Designing a minibinder against a Hydrogenivirga lipopolysaccharide assembly protein

How can one small protein satisfy a surface that mixes oily side chains, charges of both signs and exposed loop backbone? That is the problem this site on the Hydrogenivirga lipopolysaccharide assembly protein poses to our 74-residue, three-helix binder. All structures and binding outcomes here are computed, not measured.

Target: MRVIPLALALYFSLVFSEPFCIKGVENDTREPYLNYALLKTVEKAVLEIGGELRCEGDAKGILIRIKNFKETPIAYTPQQRVSSYNLNLSFEVVVGDRSFSLSGVVPYSLVSGGLGDIPRRRAIDDLLDKIYLDLLQNLRR

Starting binder: SISDLYELLYAAAMSGSPSPLRKFAKEMFRDWMEEERRRGEEGGGPSEEDRREVRRELEEMVSFFERFARRRRA

The predicted pose of the binder on its target:
């Protein structure tokens, strides 16, 4: 039986998904929101590259390792209290037998009279959004 | 605290357990919502806007971990 190679290749890429299992997040920091934020971001990336999420059988494992999470003051109020931080995050993604690292930095400001941790969690989300295309590119390799 | 809830939801999702742990996490969320509401009525807690934002954030996290746990079992 003869098969048209290009058409068959296009058909297979449309109907077959590579399985991945996100094993977890190694988080030695004091910010447990990073577990949620990183899982959410990596899950979205796996689905966007056409992967399937399951943890049985031959699924390729993904482990996320936080390497650095640091907040550096960059601005102060007249009362010399911190009013803005640079938030630095770096992490390693181990995919099967290979790995890659991503990092980023975003500033955020504390809101007068508000909960200080809400802006920090938004900054974590913003940082991950900024590096998302790099994540996709590295996952596709 | 909210951090404790984040840690519990993560642990529940990663255990893969179908047991009452999911129900327990929902009960903790409800208790936090009730305490937050009571604090707001006393006038000494976070702003109403901050409370709404935290509630939305937690509801999104609970929804995410429920979907995540289902996908892991597939």
């Amino acid at each position: 039986m003869r098969v048209i190679p290009l058409a068959l290749a296009l058909y297979f890429s449309l109907v077959f998904s590579e399985p991945f299992c996100i094993k977890g997040v190694e988080n030695d920091t004091r910010e447990p929101y990073l577990n949620y934020a990183l899982l959410k971001t990596v899950e979205k990336a796996v689905l966007e590259i056409g992967g399937e999420l399951r943890c049985e059988g031959d699924a390729k494992g993904i482990l996320i390792r936080i390497k650095n999470f640091k907040e550096t003051p960059i601005a102060y109020t007249p009362q010399q209290r911190v009013s803005s931080y640079n938030l630095n995050l770096s992490f390693e993604v181990v995919v099967g037998d290979r790995s890659f690292s991503l990092s980023g930095v975003v500033p955020y400001s504390l809101v007068s009279g508000g909960l200080g941790d809400i802006p920090r969690r938004r900054a974590i989300d913003d940082l991950l959004d900024k590096i998302y295309l790099d994540l996709l590119q590295n996952l596709r390799r | 605290s909210i951090s404790d809830l984040y840690e519990l939801l993560y642990a529940a999702a990663m255990s893969g357990s179908p047991s009452p742990l999911r129900k327990f996490a929902k009960e903790m969320f409800r208790d936090w919502m009730e305490e937050e509401r009571r604090r707001g009525e006393e006038g000494g807690g976070p702003s109403e806007e901050d409370r709404r934002e935290v509630r939305r954030e937690l509801e999104e996290m609970v929804s995410f971990f429920e979907r995540f746990a289902r996908r892991r079992r597939a």

The binder's first helix meets target P32, Y33 and N35, while its third runs from target L115 past Y36 to C55. Each mutant is compared with the baseline, the best design so far. Replacements are always in the binder, as is any residue not marked as the target's.

1. Q: Would E57D with R72Y hurt the binder's grip on the target? A: Yes, it is predicted to weaken binding. D57, one carbon shorter, loses the salt bridge to target R121. Y72 gives up a hydrogen bond to the target I22 backbone for one to target E43. Either loss could be responsible, and the baseline stays.

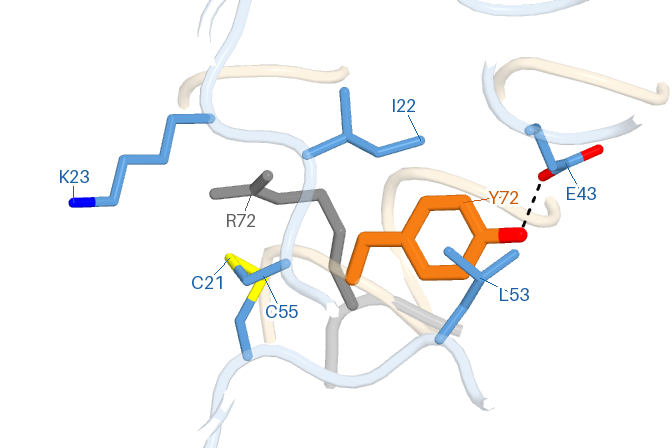
R72Y near target I22, E43 and L53, with the old side chain gray, the new one orange and target residues blue. Here and below, any dashes link polar atoms that lie close in one sampled model; some don't hold up in repeat predictions, and the text doesn't count them.

2. Q: Is S3M, E57W and R71M a neutral combination? A: No, it is predicted to be detrimental. M3 adds contact with target E31, W57 lies against target Y33 and R121, and M71 spreads over target I22 and L53 through C55. The added packing apparently cannot repay the salt bridges lost at 57 and 71, even though R67 now pairs with target E43.

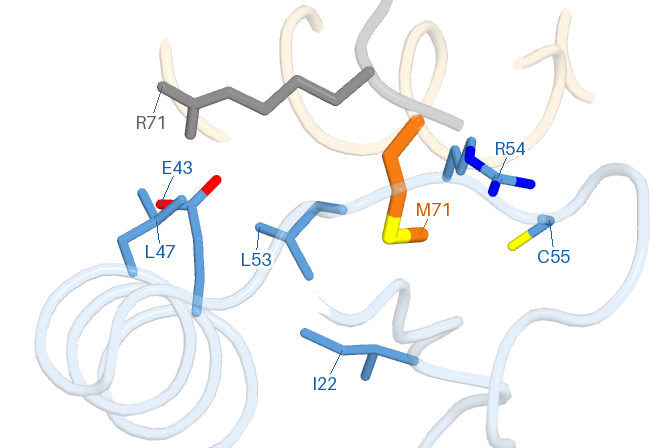
R71M beside target I22, E43, L53 and C55.

3. Q: Is I2L with S3A a gain or a loss? A: Seemingly a predicted gain, and it becomes the baseline. L2 newly grazes target D117 and R121, while A3 rests on target P32 as serine did. A methyl group may suit that nonpolar ring better than a hydroxyl, though the two replacements cannot be separated. Y6 loses its hydrogen bond to target R121 along the way.

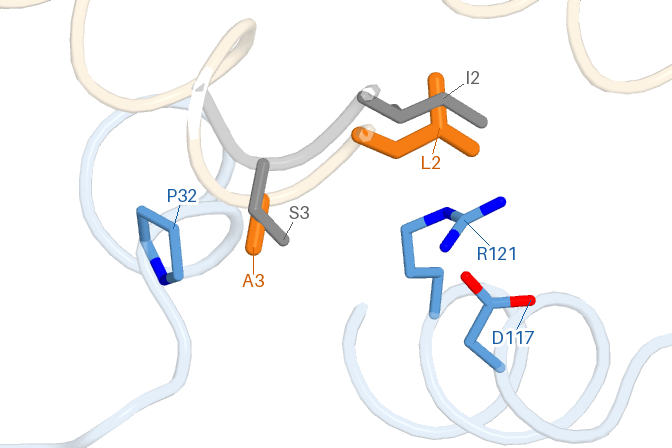
S3A and I2L with target P32, D117 and R121.

4. Q: Should D50W with R71N be avoided? A: Yes, predicted binding drops. W50 still lies against target L115 and I118 but loses aspartate's hydrogen bond to the target L115 backbone. N71 only brushes target E43, with which arginine formed a salt bridge. Both polar links go at once, so we cannot apportion the cost.

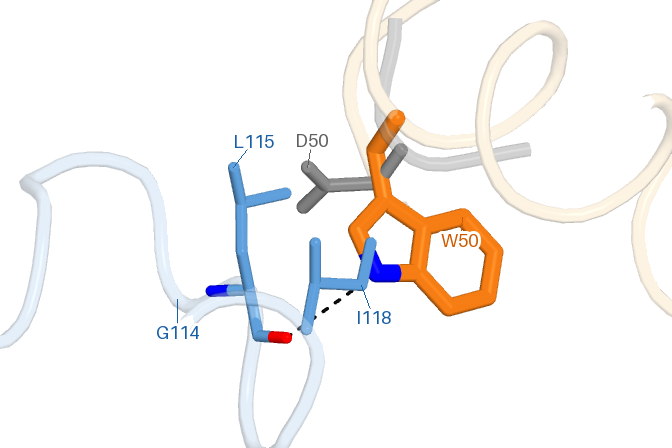
D50W beside target G114, L115 and I118.

5. Q: Is binding stronger or weaker with Y6Q and R71Q? A: Neither; it is predicted to be about equal, so the baseline stays. Q6 leaves target R121 but hydrogen-bonds to the target Y33 backbone. Q71 loses the salt bridge to target E43. Either that bridge is dispensable or Q6 compensates.

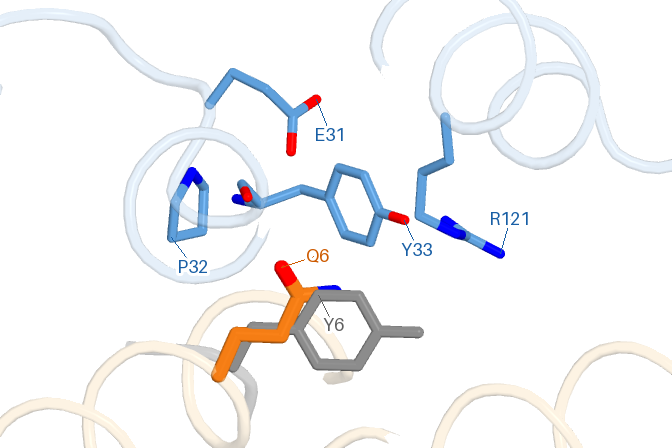
Y6Q among target P32, Y33 and R121.

6. Q: Is the effect of D50N with E57Y on affinity positive, negative or null? A: Strongly negative, by prediction. N50 shifts from target L115 and I118 to target G113 and G114. Y57 trades the salt bridge to target R121 for packing on target Y33 and I118. Removing two acids near the target's arginines plausibly spoils the charge match.

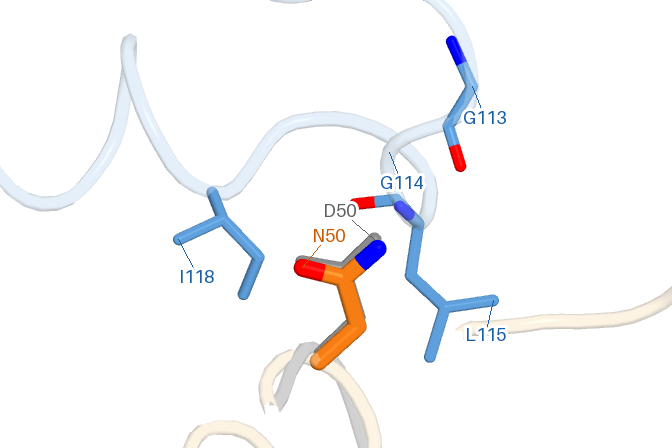
D50N with target G113, G114, L115 and I118.

7. Q: Would Y10W with E36A loosen the binder's hold? A: Yes, predicted binding weakens greatly. W10 keeps contact with target N35 and L39 but lacks the hydroxyl that bonded to the target V25 backbone. A36 loses only a glancing touch on target L115, yet D50 also comes away from that residue, so the disturbance spreads.

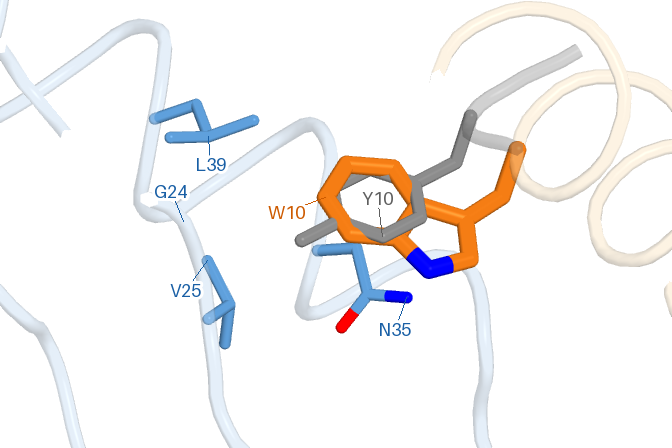
Y10W beside target V25, N35 and L39.

8. Q: Are Y6F, R51A and F65Y together neutral for binding? A: No, they are predicted to be beneficial, and all enter the baseline. F6 keeps tyrosine's contacts with target P32, Y33 and R121, while Y65 adds a hydrogen bond to the target Y36 backbone. Position 51 makes no steady contact either way. Dropping an idle hydroxyl and adding a useful one is a plausible explanation, though no replacement is tested alone.

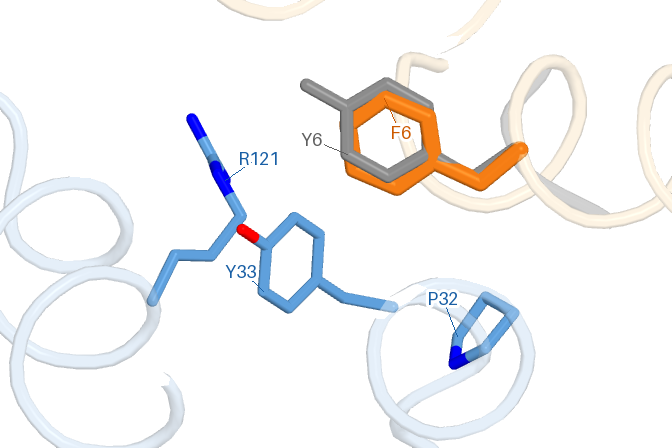
Y6F against target P32, Y33 and R121.

9. Q: Would you call E36I with E53F a gain or a loss? A: Seemingly a large predicted loss. F53 still touches target I118 but cannot pair with target R122, and E57 loses its own bridge to that arginine. I36 skims target L115 just as glutamate did. Again, two negative charges disappear near a positive patch.

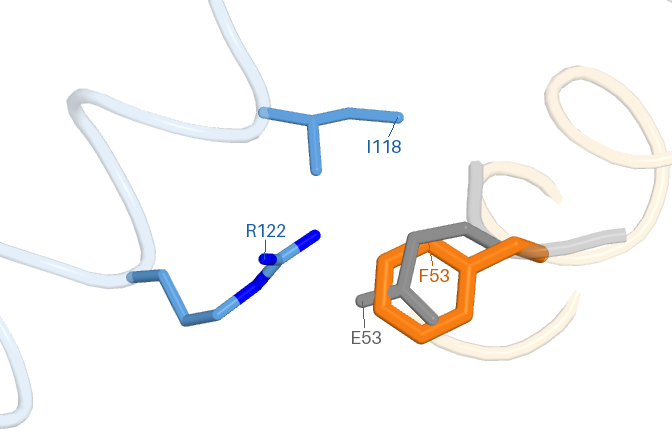
E53F beside target I118 and R122.

10. Q: Should we steer clear of Y10S with R71F? A: Yes, binding is expected to drop. Little S10 scarcely reaches target N35, and loses both the target V25 hydrogen bond and the target L39 contact. F71 packs against target I22 and L53, leaving target E43 to R67. Since R71Q was tolerated in mutant 5, suspicion leans toward position 10, without proof.

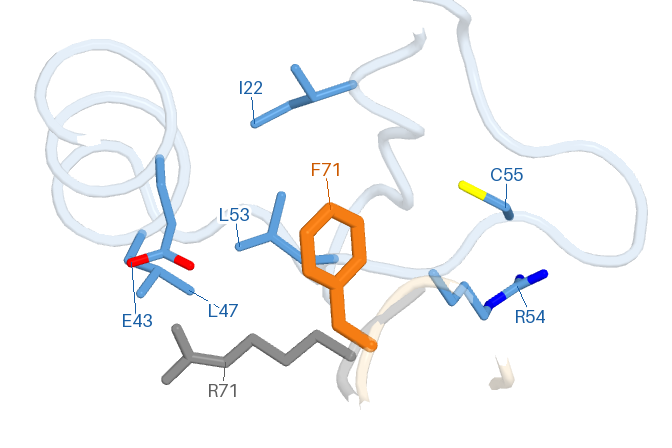
R71F among target I22, E43 and L53.

11. Q: Which word fits binding with F6L, E53A and E60Y: stronger or weaker? A: Weaker, as modelled. L6 retains target P32 and Y33 but no longer reaches target R121. A53 loses the bridge to target R122 and most contact with target I118. Y60, like the glutamate before it, only grazes target Y36 and offers little in return.

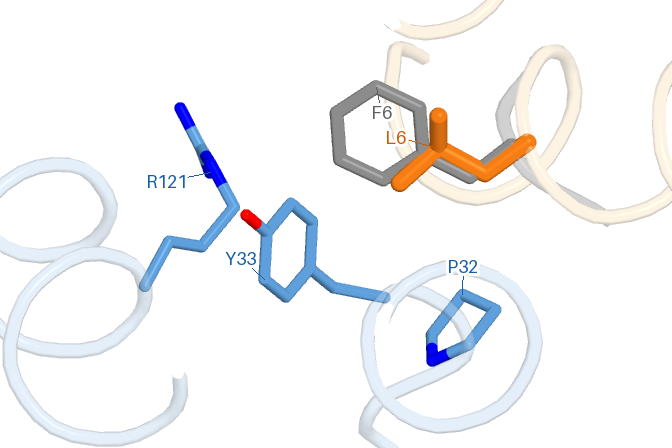
F6L with target P32, Y33 and R121.

12. Q: Do E7Q and F68V have a positive, negative or null effect on affinity? A: Positive, by prediction, and this is the new baseline. Q7 settles against target P32, which glutamate only brushed, and hydrogen-bonds to target N35. V68 gives up phenylalanine's packing on target I22 and L39. The new bond may outweigh that loss, or the smaller side chain may let the helix sit better.

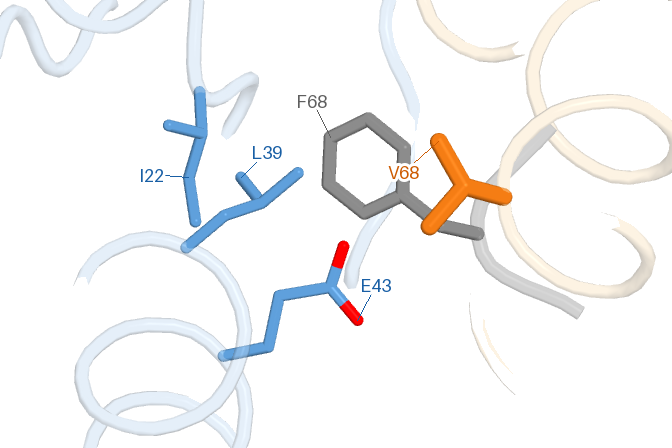
F68V near target I22, L39 and E43.

13. Q: Would A12L, E36M and S47T hurt the binder's grip? A: Yes, predicted binding is far weaker, and the binder adopts a different pose. None of the new side chains steadily touches the target, and of the old ones only E36 even skimmed target L115. Direct contacts do not explain this, but all three mutants replacing E36 have fared far worse.

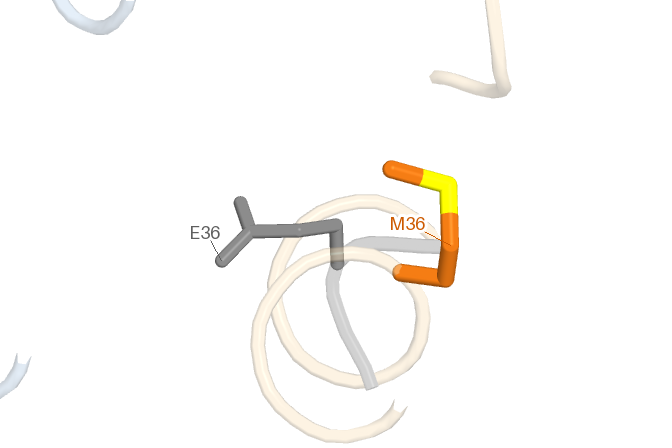
E36M, with the old binder laid onto the new pose and no target residue close enough to draw.

14. Q: Is P46A with D50E a neutral change? A: Yes, it is predicted to be neutral, and neither is kept. A46 touches target L115 more than proline did. E50 preserves the backbone hydrogen bond there and adds contact with target G114. Unlike tryptophan or asparagine, glutamate seems able to do aspartate's job.

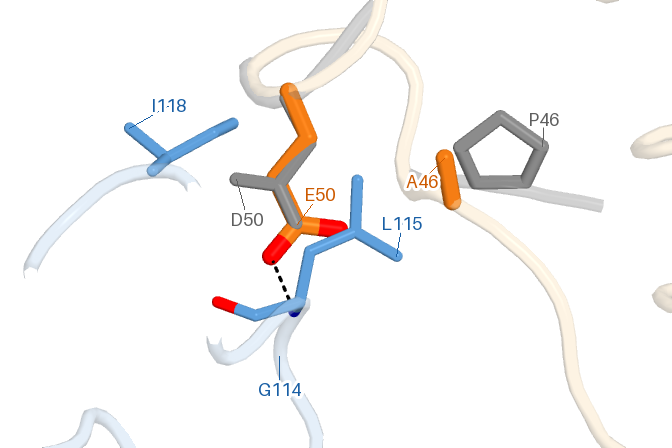
D50E and P46A beside target G114, L115 and I118.

15. Q: Is K23R with D50E a gain or a loss, in your view? A: Seemingly neither; the prediction is a wash, and the baseline holds. Position 23 makes no steady target contact. E50 again bonds to the target L115 backbone and packs against target I118, supporting the idea that either acid serves.

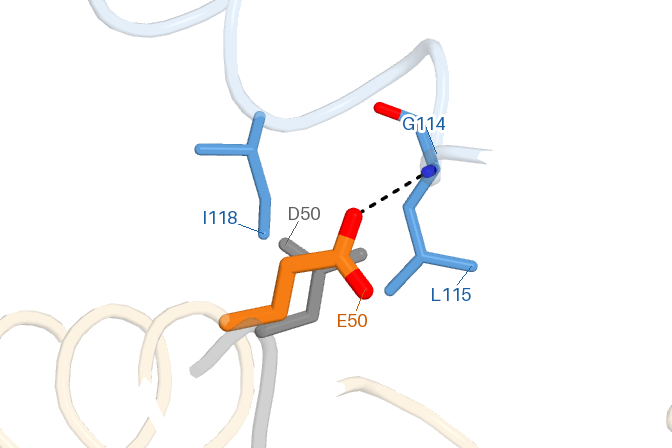
D50E with target G114, L115 and I118.

16. Q: Should K23R with E41R be avoided? A: Not necessarily; it is predicted to be neutral, and the baseline is unchanged. Neither position steadily contacts the target before or after, which probably explains why even a charge reversal passes unnoticed.

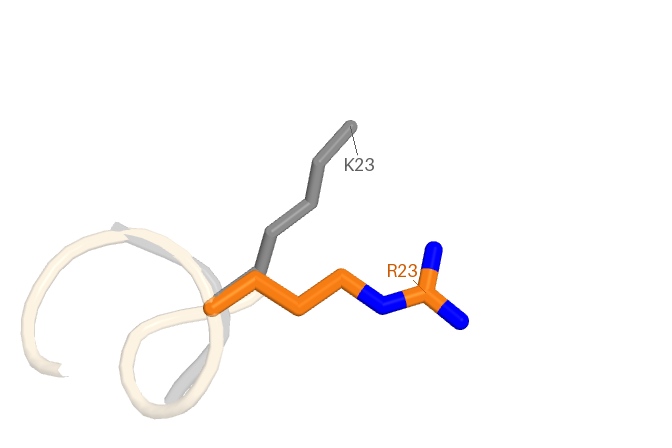
K23R, with no target residue near enough to draw.

17. Q: Is binding stronger or weaker with L5I and P20K? A: Neither; it is computed to be about equal, so we keep the baseline. Both positions lie outside the interface. V68 gains contact with target L39, and R71 with target R54, to no evident benefit.

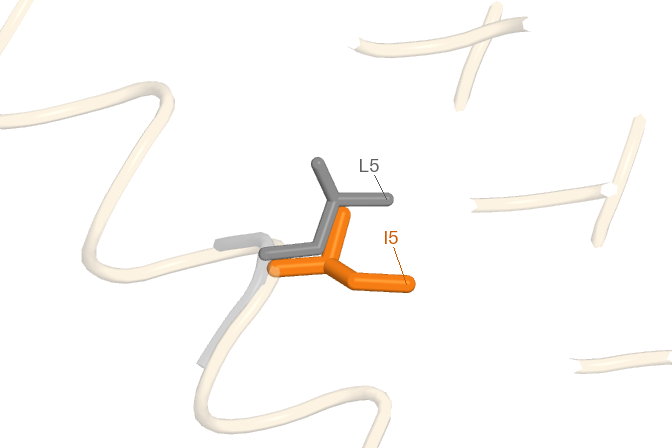
L5I, with no target residue within drawing range.

The best design is therefore mutant 12, carrying I2L, S3A, Y6F, E7Q, R51A, F65Y and F68V. It is predicted to bind far better than the start, with a confidently modelled interface.

Final binder: SLADLFQLLYAAAMSGSPSPLRKFAKEMFRDWMEEERRRGEEGGGPSEEDAREVRRELEEMVSFYERVARRRRA

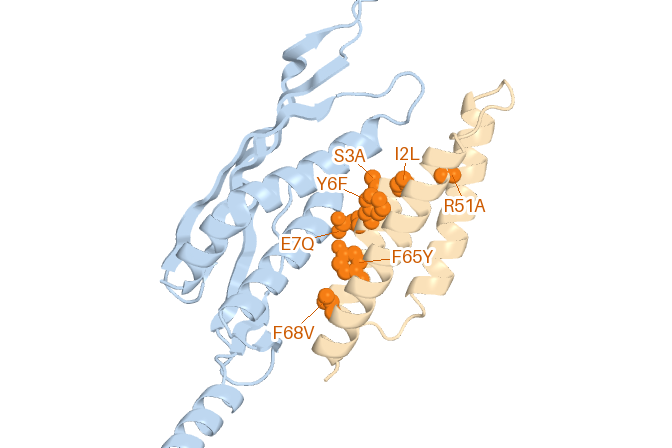
The final complex, with the target pale blue, the binder pale orange and side chains that differ from the start as orange spheres.

What does this target want? Since replacements came in groups, the answer is an inference. On the first helix, the predictions favor small A3 and aromatic F6 against target P32, an amide at 7 for target N35, and tyrosine at 10 to reach the target V25 backbone. On the third, they favor either acid at 50 for the target L115 backbone, and glutamates at 53 and 57 for target R121 and R122. M61, F64 and Y65 cover target Y36, with Y65 also bonding to its backbone, while position 68 can be small. R71 pairs with target E43, though glutamine can be tolerated there, and R72 bonds to the target I22 backbone.

The predictions argue against trading these polar links for hydrophobic bulk, shortening E57, or replacing E36, however slight its contact with the target looks.